Biochemist: The target is an ArsR family transcriptional regulator from Haladaptatus, possibly just one domain of it.

Target sequence: MSQGAGVRPNDESNHFDVFEVFDVITQQTRKDLIADIVGHPKGMPSMKELQYLNPDVDRTTILGHLRKLMDANVVDSVAFPDGQRPDEGPYKFYYITERARELFDKNGIFDPDVRRPLYAQVEKPADVKHAEELARPQLE

Starting nanobody, numbered sequentially along the chain: DVQLVESGGGLVQPGGSLRLSCAASESILSLNRMAWYRQGPGEQRELVAVIFSGGSTSYADSVKGRFTISRDNAKNMVYLLMSNLRPEDTAVYYCNRLWGAPWGQGTQVTVSS

The two are predicted to dock like this:
């Protein structure tokens, strides 16, 4: 893109900058979303499940925070392919990237063994329980 | 991270009441999800109540109708008002962010006749 002493505009497609990651994960709502993803029994909540756990944060705000986490390669998403989507329930799910998981482990933060038992204690209505129980699409 | 200090525990008779307090080291306005947990002798820690920044609350079935969680953002305080206490409520009570770690010292509640 901009040549010479310029910026590399496409570096972000496979980017994982530790300083950027720590910067984006300090915001409280983004911390809450990471904790929700880590605490999920499949590690892959849908938007419905994230909204349930964040009732005082609107959907657009949640999406904006997820986008920032995805831009920093902390979170990614996966969806059922067309033709394999369930008739009812969510079809897209969010998960912690392998690189982010490694960084968290090295720093002793967002430990799944701490978070998952606590997540399991939350009472959930039937539709949220259904979303939690759906099989997840394969990563790739 | 924010430091949270629990207080207000003690010995109480069955049917009695206590109010637990949780003092935060910094403003709780940015803490979207605050919770009380408890751990009885030989038991796993369990979630008791949650309060969200907008005032929404959630309770464990075992305490619904008896316990009330509240927050005072101006004083950086979260409270748990416990009424009609039973021996089964005997536990160390902890305040934390929902899914938070690490845990503080907690405050002991003992319900005994």

Structural biologist: All structures and binding outcomes here are computed predictions, not experimental measurements.

Biochemist: Is any binding penalty predicted from Phe52Asn, in the binder's CDR2?

Structural biologist: None, and no bonus either. Phe52 rests against the target's Pro55, whereas asparagine hydrogen-bonds to the neighboring Asp56, and the binder sits differently. A polar contact may make up for the lost nonpolar one. The starting sequence remains the working design.

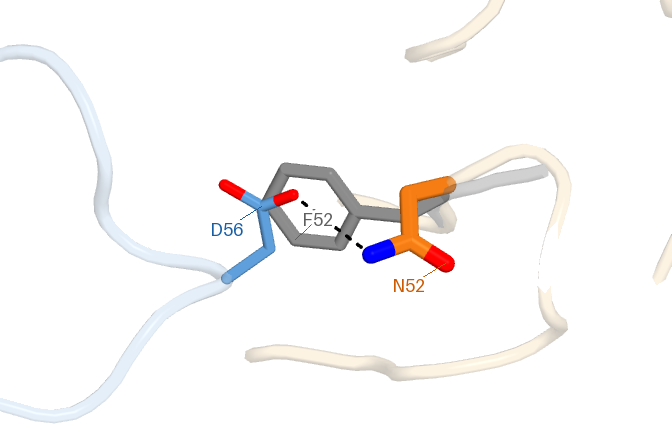
Phe52Asn with target Asp56, the old binder laid onto the new pose; close-ups show the old side chain in gray, the new in orange and target residues in blue. Throughout, dashed lines are the polar contacts of just the one model drawn; some don't hold up in repeat predictions, and the text doesn't count them.

Biochemist: Is Ser56Tyr, also in CDR2, predicted to strengthen or weaken binding?

Structural biologist: To weaken it. The binder's Ser56 hydrogen-bonds to Asp56 in a target loop, and with tyrosine no reliable pose emerges. Perhaps the long aromatic side chain cannot place its hydroxyl where serine does. We keep serine.

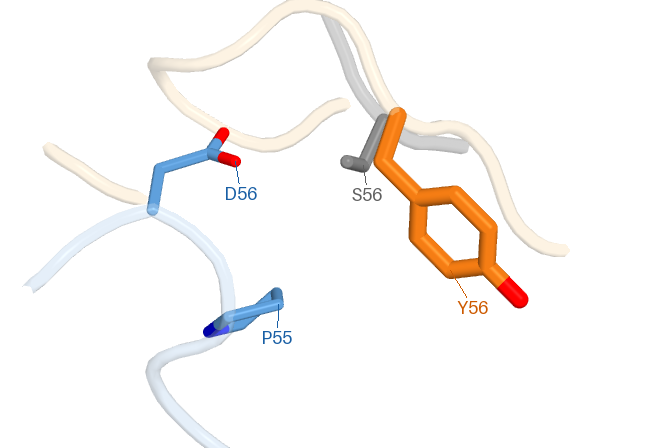
Ser56Tyr, laid onto the earlier design's pose, with target Pro55 and Asp56.

Biochemist: Could Ala101Glu, in CDR3, give the binder a tighter hold?

Structural biologist: Yes, a tighter hold is predicted. Both alanine and glutamate only graze the target's Val114 and Arg115, so the contacts don't explain the gain, though a negative charge near that arginine could help. Glu101 enters the working design.

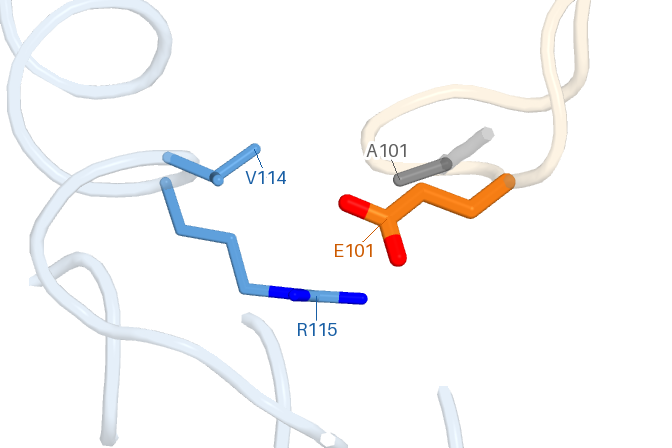
Ala101Glu with target Val114 and Arg115.

Biochemist: Does Gly54Pro, in CDR2, give the target a stronger partner than the working design?

Structural biologist: No, a weaker one in the prediction. Gly54 makes a backbone hydrogen bond to target Asp56, which proline scarcely reaches. Proline lacks an amide hydrogen and stiffens the backbone, either of which could be responsible. New contacts from binder Phe52, Ser58 and Arg97 to target Leu53, Glu123 and Gln28, respectively, don't compensate.

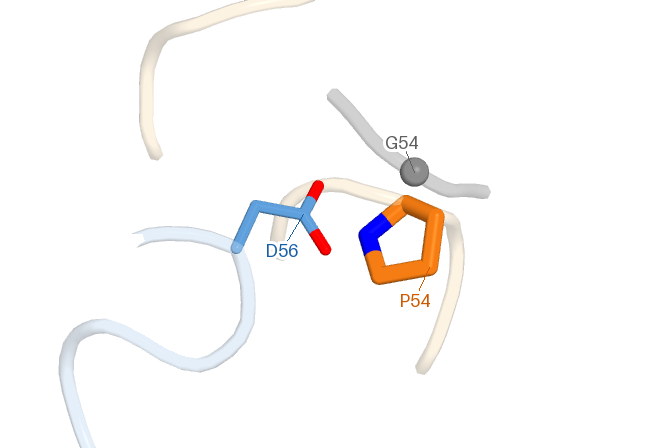
Gly54Pro with target Asp56.

Biochemist: Where does Gly54Tyr land relative to the working design?

Structural biologist: Far below it in predicted binding. The model finds no convincing placement for this variant. Tyrosine has the amide hydrogen that proline lacks, so the two results together suggest this position needs glycine's small size or flexibility to meet target Asp56. Glycine stays.

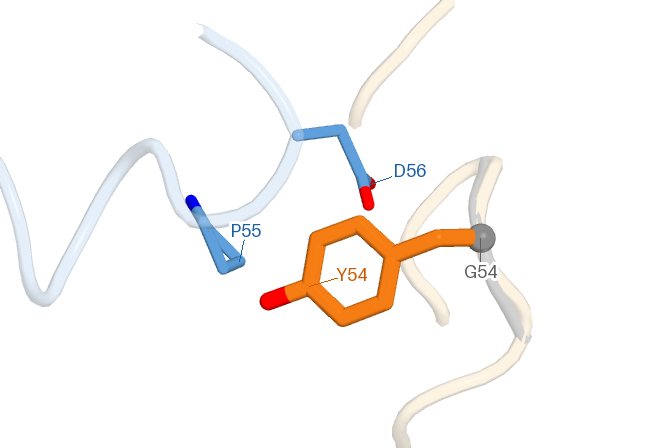
Gly54Tyr, laid onto the earlier design's pose, with target Pro55 and Asp56.

Biochemist: Any penalty from Ser53Ala, next door in CDR2?

Structural biologist: None; it's a predicted bonus. Serine hydrogen-bonds to target Asp56 through both backbone and side chain. Alanine keeps the backbone bond and sets its methyl group against the aspartate. A snug fit may be worth more here than a hydroxyl that must shed water to bind. Ala53 joins Glu101 in the working design.

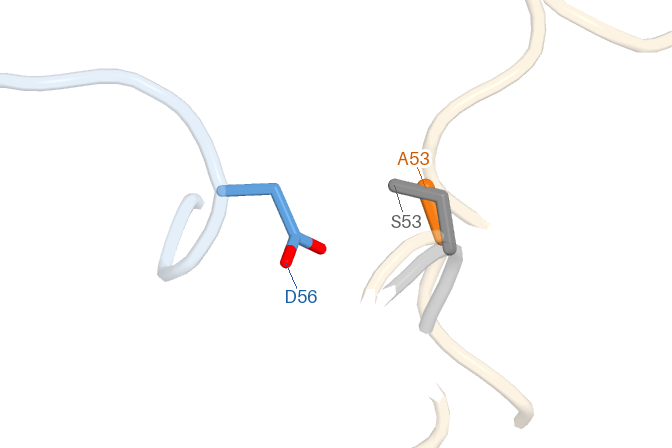
Ser53Ala with target Asp56.

Biochemist: Should Leu31Phe, in CDR1, strengthen or weaken binding?

Structural biologist: It is predicted to weaken it greatly. Both side chains lie against Gln28 on a target helix, and binder Asn32 even gains a hydrogen bond to target Thr29. The contacts don't account for the drop; possibly a rigid ring fits less well than leucine, which we retain.

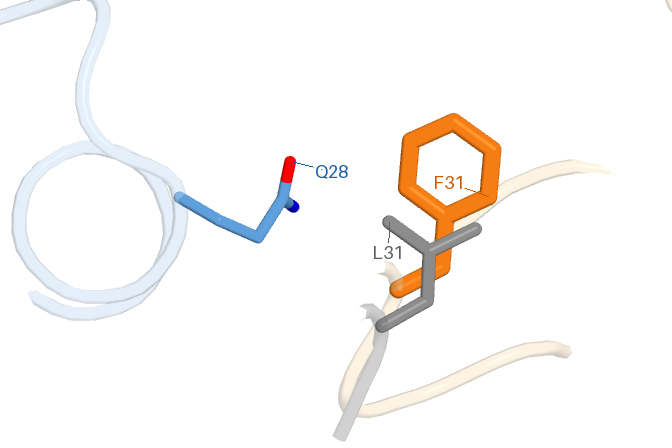
Leu31Phe with target Gln28.

Biochemist: Could Asn32Tyr, also in CDR1, tighten the hold?

Structural biologist: No, the modelled hold is much looser. Asn32 lightly brushes the target's Thr29, Asp32, Asp56 and Val57, while tyrosine leans on Gln28 instead. Some contacts appear elsewhere, but the binder loses Asp1's salt bridge to target Lys31, Arg33's hydrogen bond to the target Asp32 backbone, and Ala53's backbone bond to target Asp56. The ring seems to unsettle the surrounding interface, so asparagine stays.

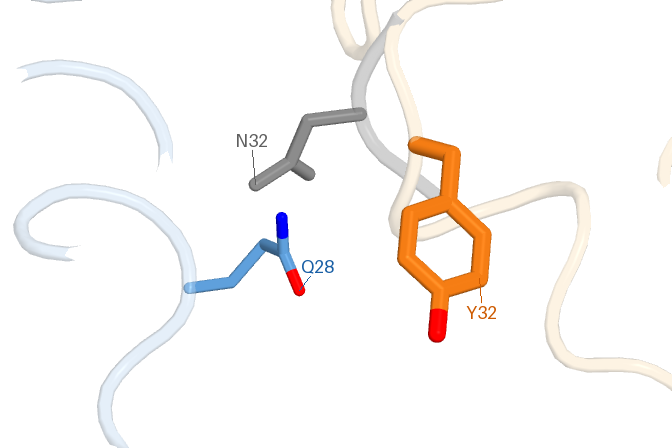
Asn32Tyr with target Gln28, the old binder laid onto the new pose.

Biochemist: Would Ser58Ala, in CDR2, make the binder a stronger partner?

Structural biologist: No, a far weaker one is predicted. Serine only skims target Glu123, and alanine has no lasting contact. Farther off, binder Arg97 loses its salt bridge to target Asp32 and settles against Gln28. That is a large effect for so marginal a residue, so the hydroxyl may support the binder's own shape. We keep Ser58.

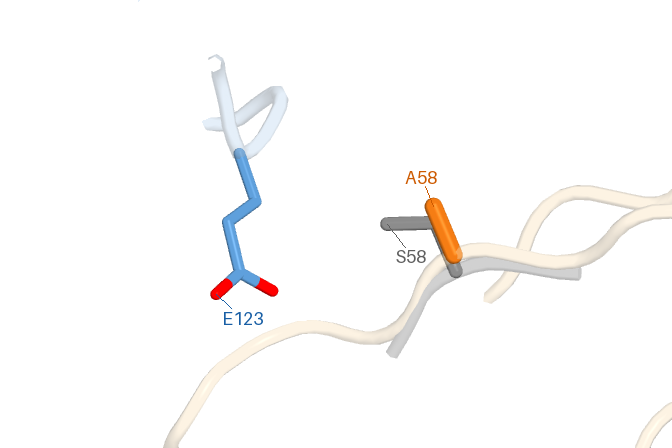
Ser58Ala with target Glu123.

Biochemist: Where does Glu101Val, back in CDR3, land?

Structural biologist: Far below the working design, by prediction. In that design Glu101 now forms a salt bridge with target Arg115, whereas valine merely grazes Val114 and Arg115. Binder Asn32 gains a hydrogen bond to target Asp32, but Arg97 loses its salt bridge there, and Ala53 no longer nestles against target Asp56. Since glutamate outperforms both alanine and valine, its charge probably matters, and it stays.

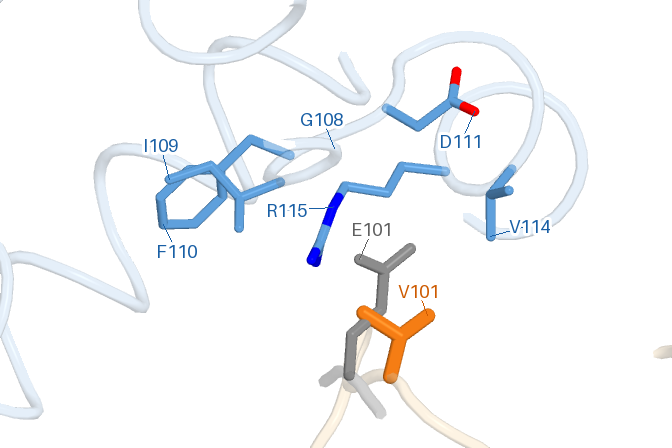
Glu101Val with target Gly108, Ile109, Phe110, Asp111, Val114 and Arg115.

Biochemist: Is there a binding penalty from Trp99Phe, also in CDR3?

Structural biologist: None; the prediction is a large bonus. Tryptophan lies against the target's Ala35, Asp36, Arg115, Leu118, Tyr119 and Val122, and hydrogen-bonds to Asp36. Phenylalanine keeps the backbone bond to Arg115 and the packing with Leu118, Tyr119 and Val122, giving up the rest. Binder Glu101 also comes to rest on target Ile109. The smaller ring may sit more comfortably in this hydrophobic patch and let CDR3 settle. Phe99 goes into the working design.

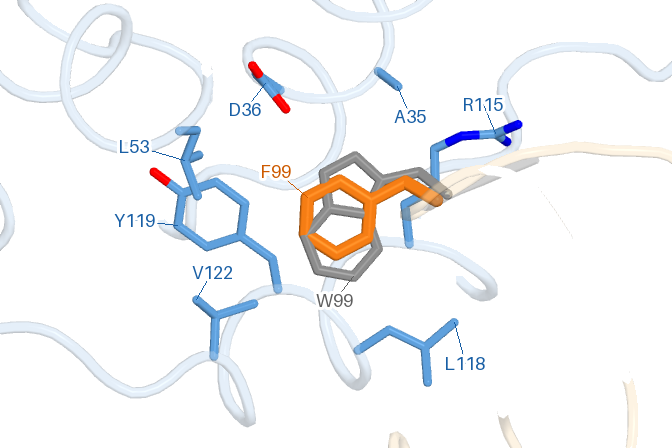
Trp99Phe with target Ala35, Asp36, Leu53, Arg115, Leu118, Tyr119 and Val122.

Biochemist: Is Ser30Arg, in CDR1, expected to strengthen or weaken binding?

Structural biologist: Neither; predicted binding stays about the same. Serine and arginine each make only glancing contact with target Gln28, so the added charge appears to find no partner. The working design is unchanged.

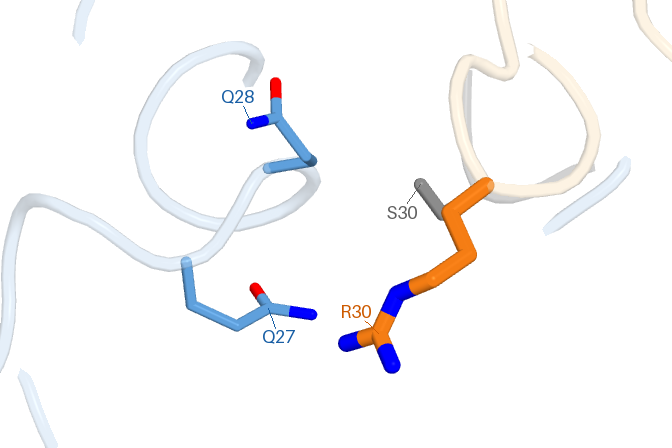
Ser30Arg with target Gln27 and Gln28.

Biochemist: Could Leu31Trp give a tighter hold?

Structural biologist: No, a looser one is predicted. Tryptophan rests on target Gln28 as leucine does, and binder Arg97 joins it there. Again the contacts show no clear cause, but with both aromatic substitutions falling short, leucine's smaller, branched shape seems the better fit.

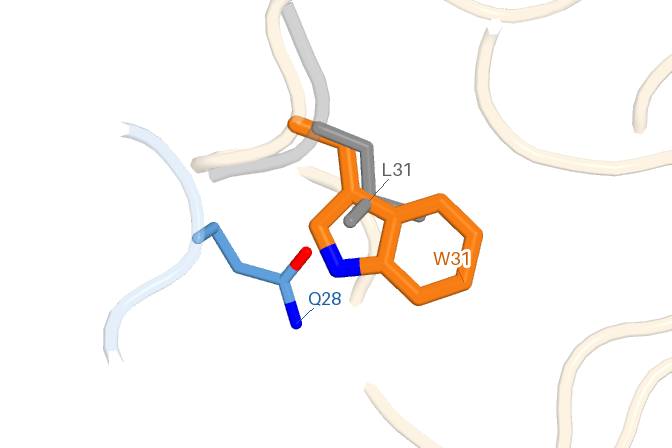
Leu31Trp with target Gln28.

Biochemist: Does Asn32Lys offer the target a stronger partner?

Structural biologist: No, a weaker one in the model. Lysine turns asparagine's light touches into packing against target Asp56 and Val57, but forms no salt bridge, and binder Asp1 loses its own with target Lys31. As with tyrosine, a larger side chain may gain local contact at the expense of the wider fit. Asn32 remains.

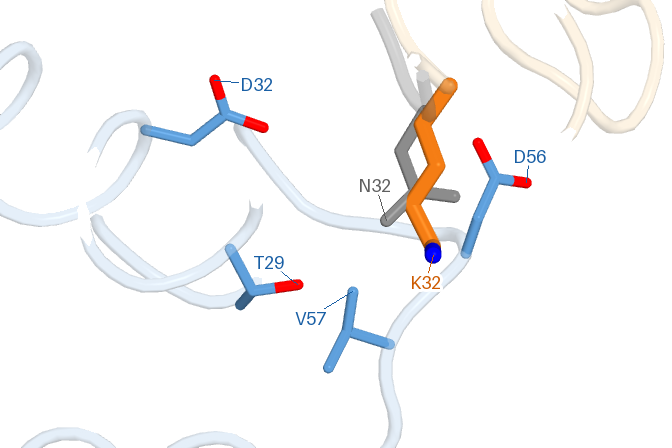
Asn32Lys with target Thr29, Asp32, Asp56 and Val57.

Biochemist: Where does Ala53Lys land relative to the working design?

Structural biologist: On par in predicted binding. Lysine preserves the backbone bond to target Asp56 but loses alanine's packing and makes no salt bridge. Binder Asn32 gains a hydrogen bond to target Thr29, which may offset the loss. We keep alanine.

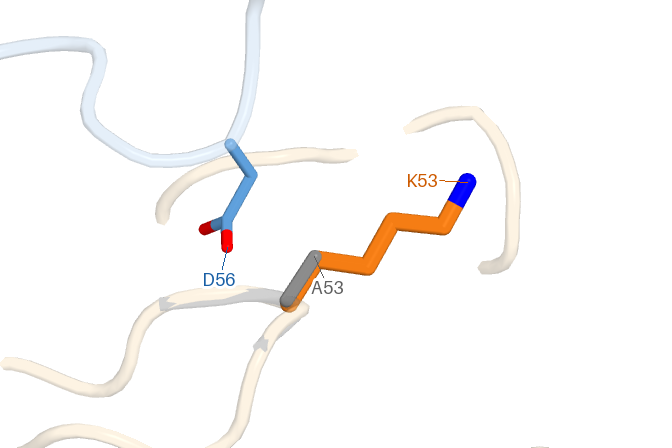
Ala53Lys with target Asp56.

Biochemist: Any penalty from Ser58Thr?

Structural biologist: None predicted, and no bonus either. Threonine loses serine's faint touch on target Glu123, just as alanine does, yet avoids alanine's large penalty. That suggests the hydroxyl matters more than the contact, perhaps within the binder itself. Serine stays.

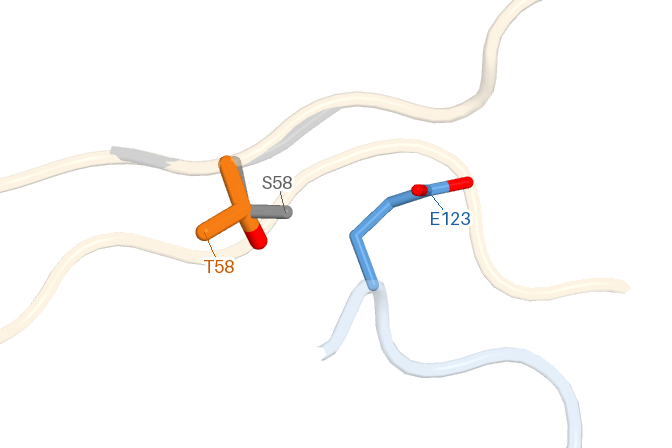
Ser58Thr with target Glu123.

Biochemist: Which design comes out best overall?

Structural biologist: The one carrying Ser53Ala, Trp99Phe and Ala101Glu. Its interface is confidently modelled, and it is predicted to bind far better than the starting nanobody.

Final sequence: DVQLVESGGGLVQPGGSLRLSCAASESILSLNRMAWYRQGPGEQRELVAVIFAGGSTSYADSVKGRFTISRDNAKNMVYLLMSNLRPEDTAVYYCNRLFGEPWGQGTQVTVSS

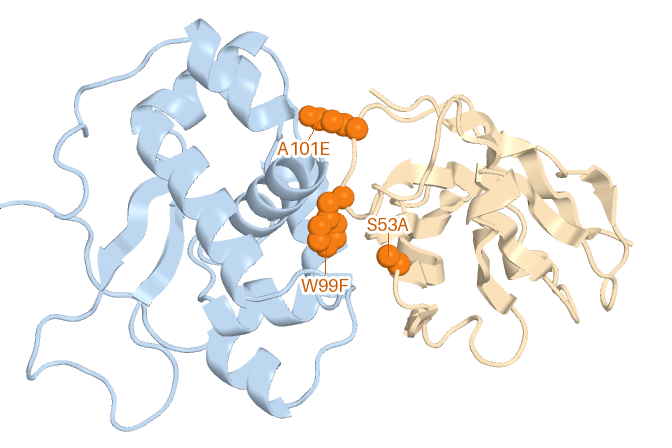
The final complex, with the target in pale blue, the binder in pale orange and the side chains that differ from the start as orange spheres.

Biochemist: So what does this target want from a binder?

Structural biologist: The predictions favor phenylalanine over tryptophan at binder position 99, against the target's Leu118, Tyr119 and Val122, and glutamate at 101 to pair with target Arg115. Framework residues Tyr37, Leu47 and Trp103 extend the packing on that patch.

Around target Asp56, they favor a CDR2 that offers backbone hydrogen bonds, with glycine at 54, serine at 56 and alanine at 53, where lysine is tolerated. Binder Phe52 covers target Pro55, though asparagine does about as well. Position 58 seems to need a hydroxyl. In CDR1, leucine suits 31 and asparagine suits 32, while 30 accepts serine or arginine.

The final model also pairs binder Arg33 with target Asp32 and Asp36, Arg97 with Asp32, Asp1 with Lys31, and Lys64 with Glu123, although no variant tests those binder positions.

The predictions disfavor aromatic rings at binder positions 31, 32, 54 and 56, lysine at 32, proline at 54, alanine at 58, and small nonpolar side chains at 101. Added bulk never improves predicted binding in CDR1 or CDR2, where the fit appears to count for more than the amount of contact.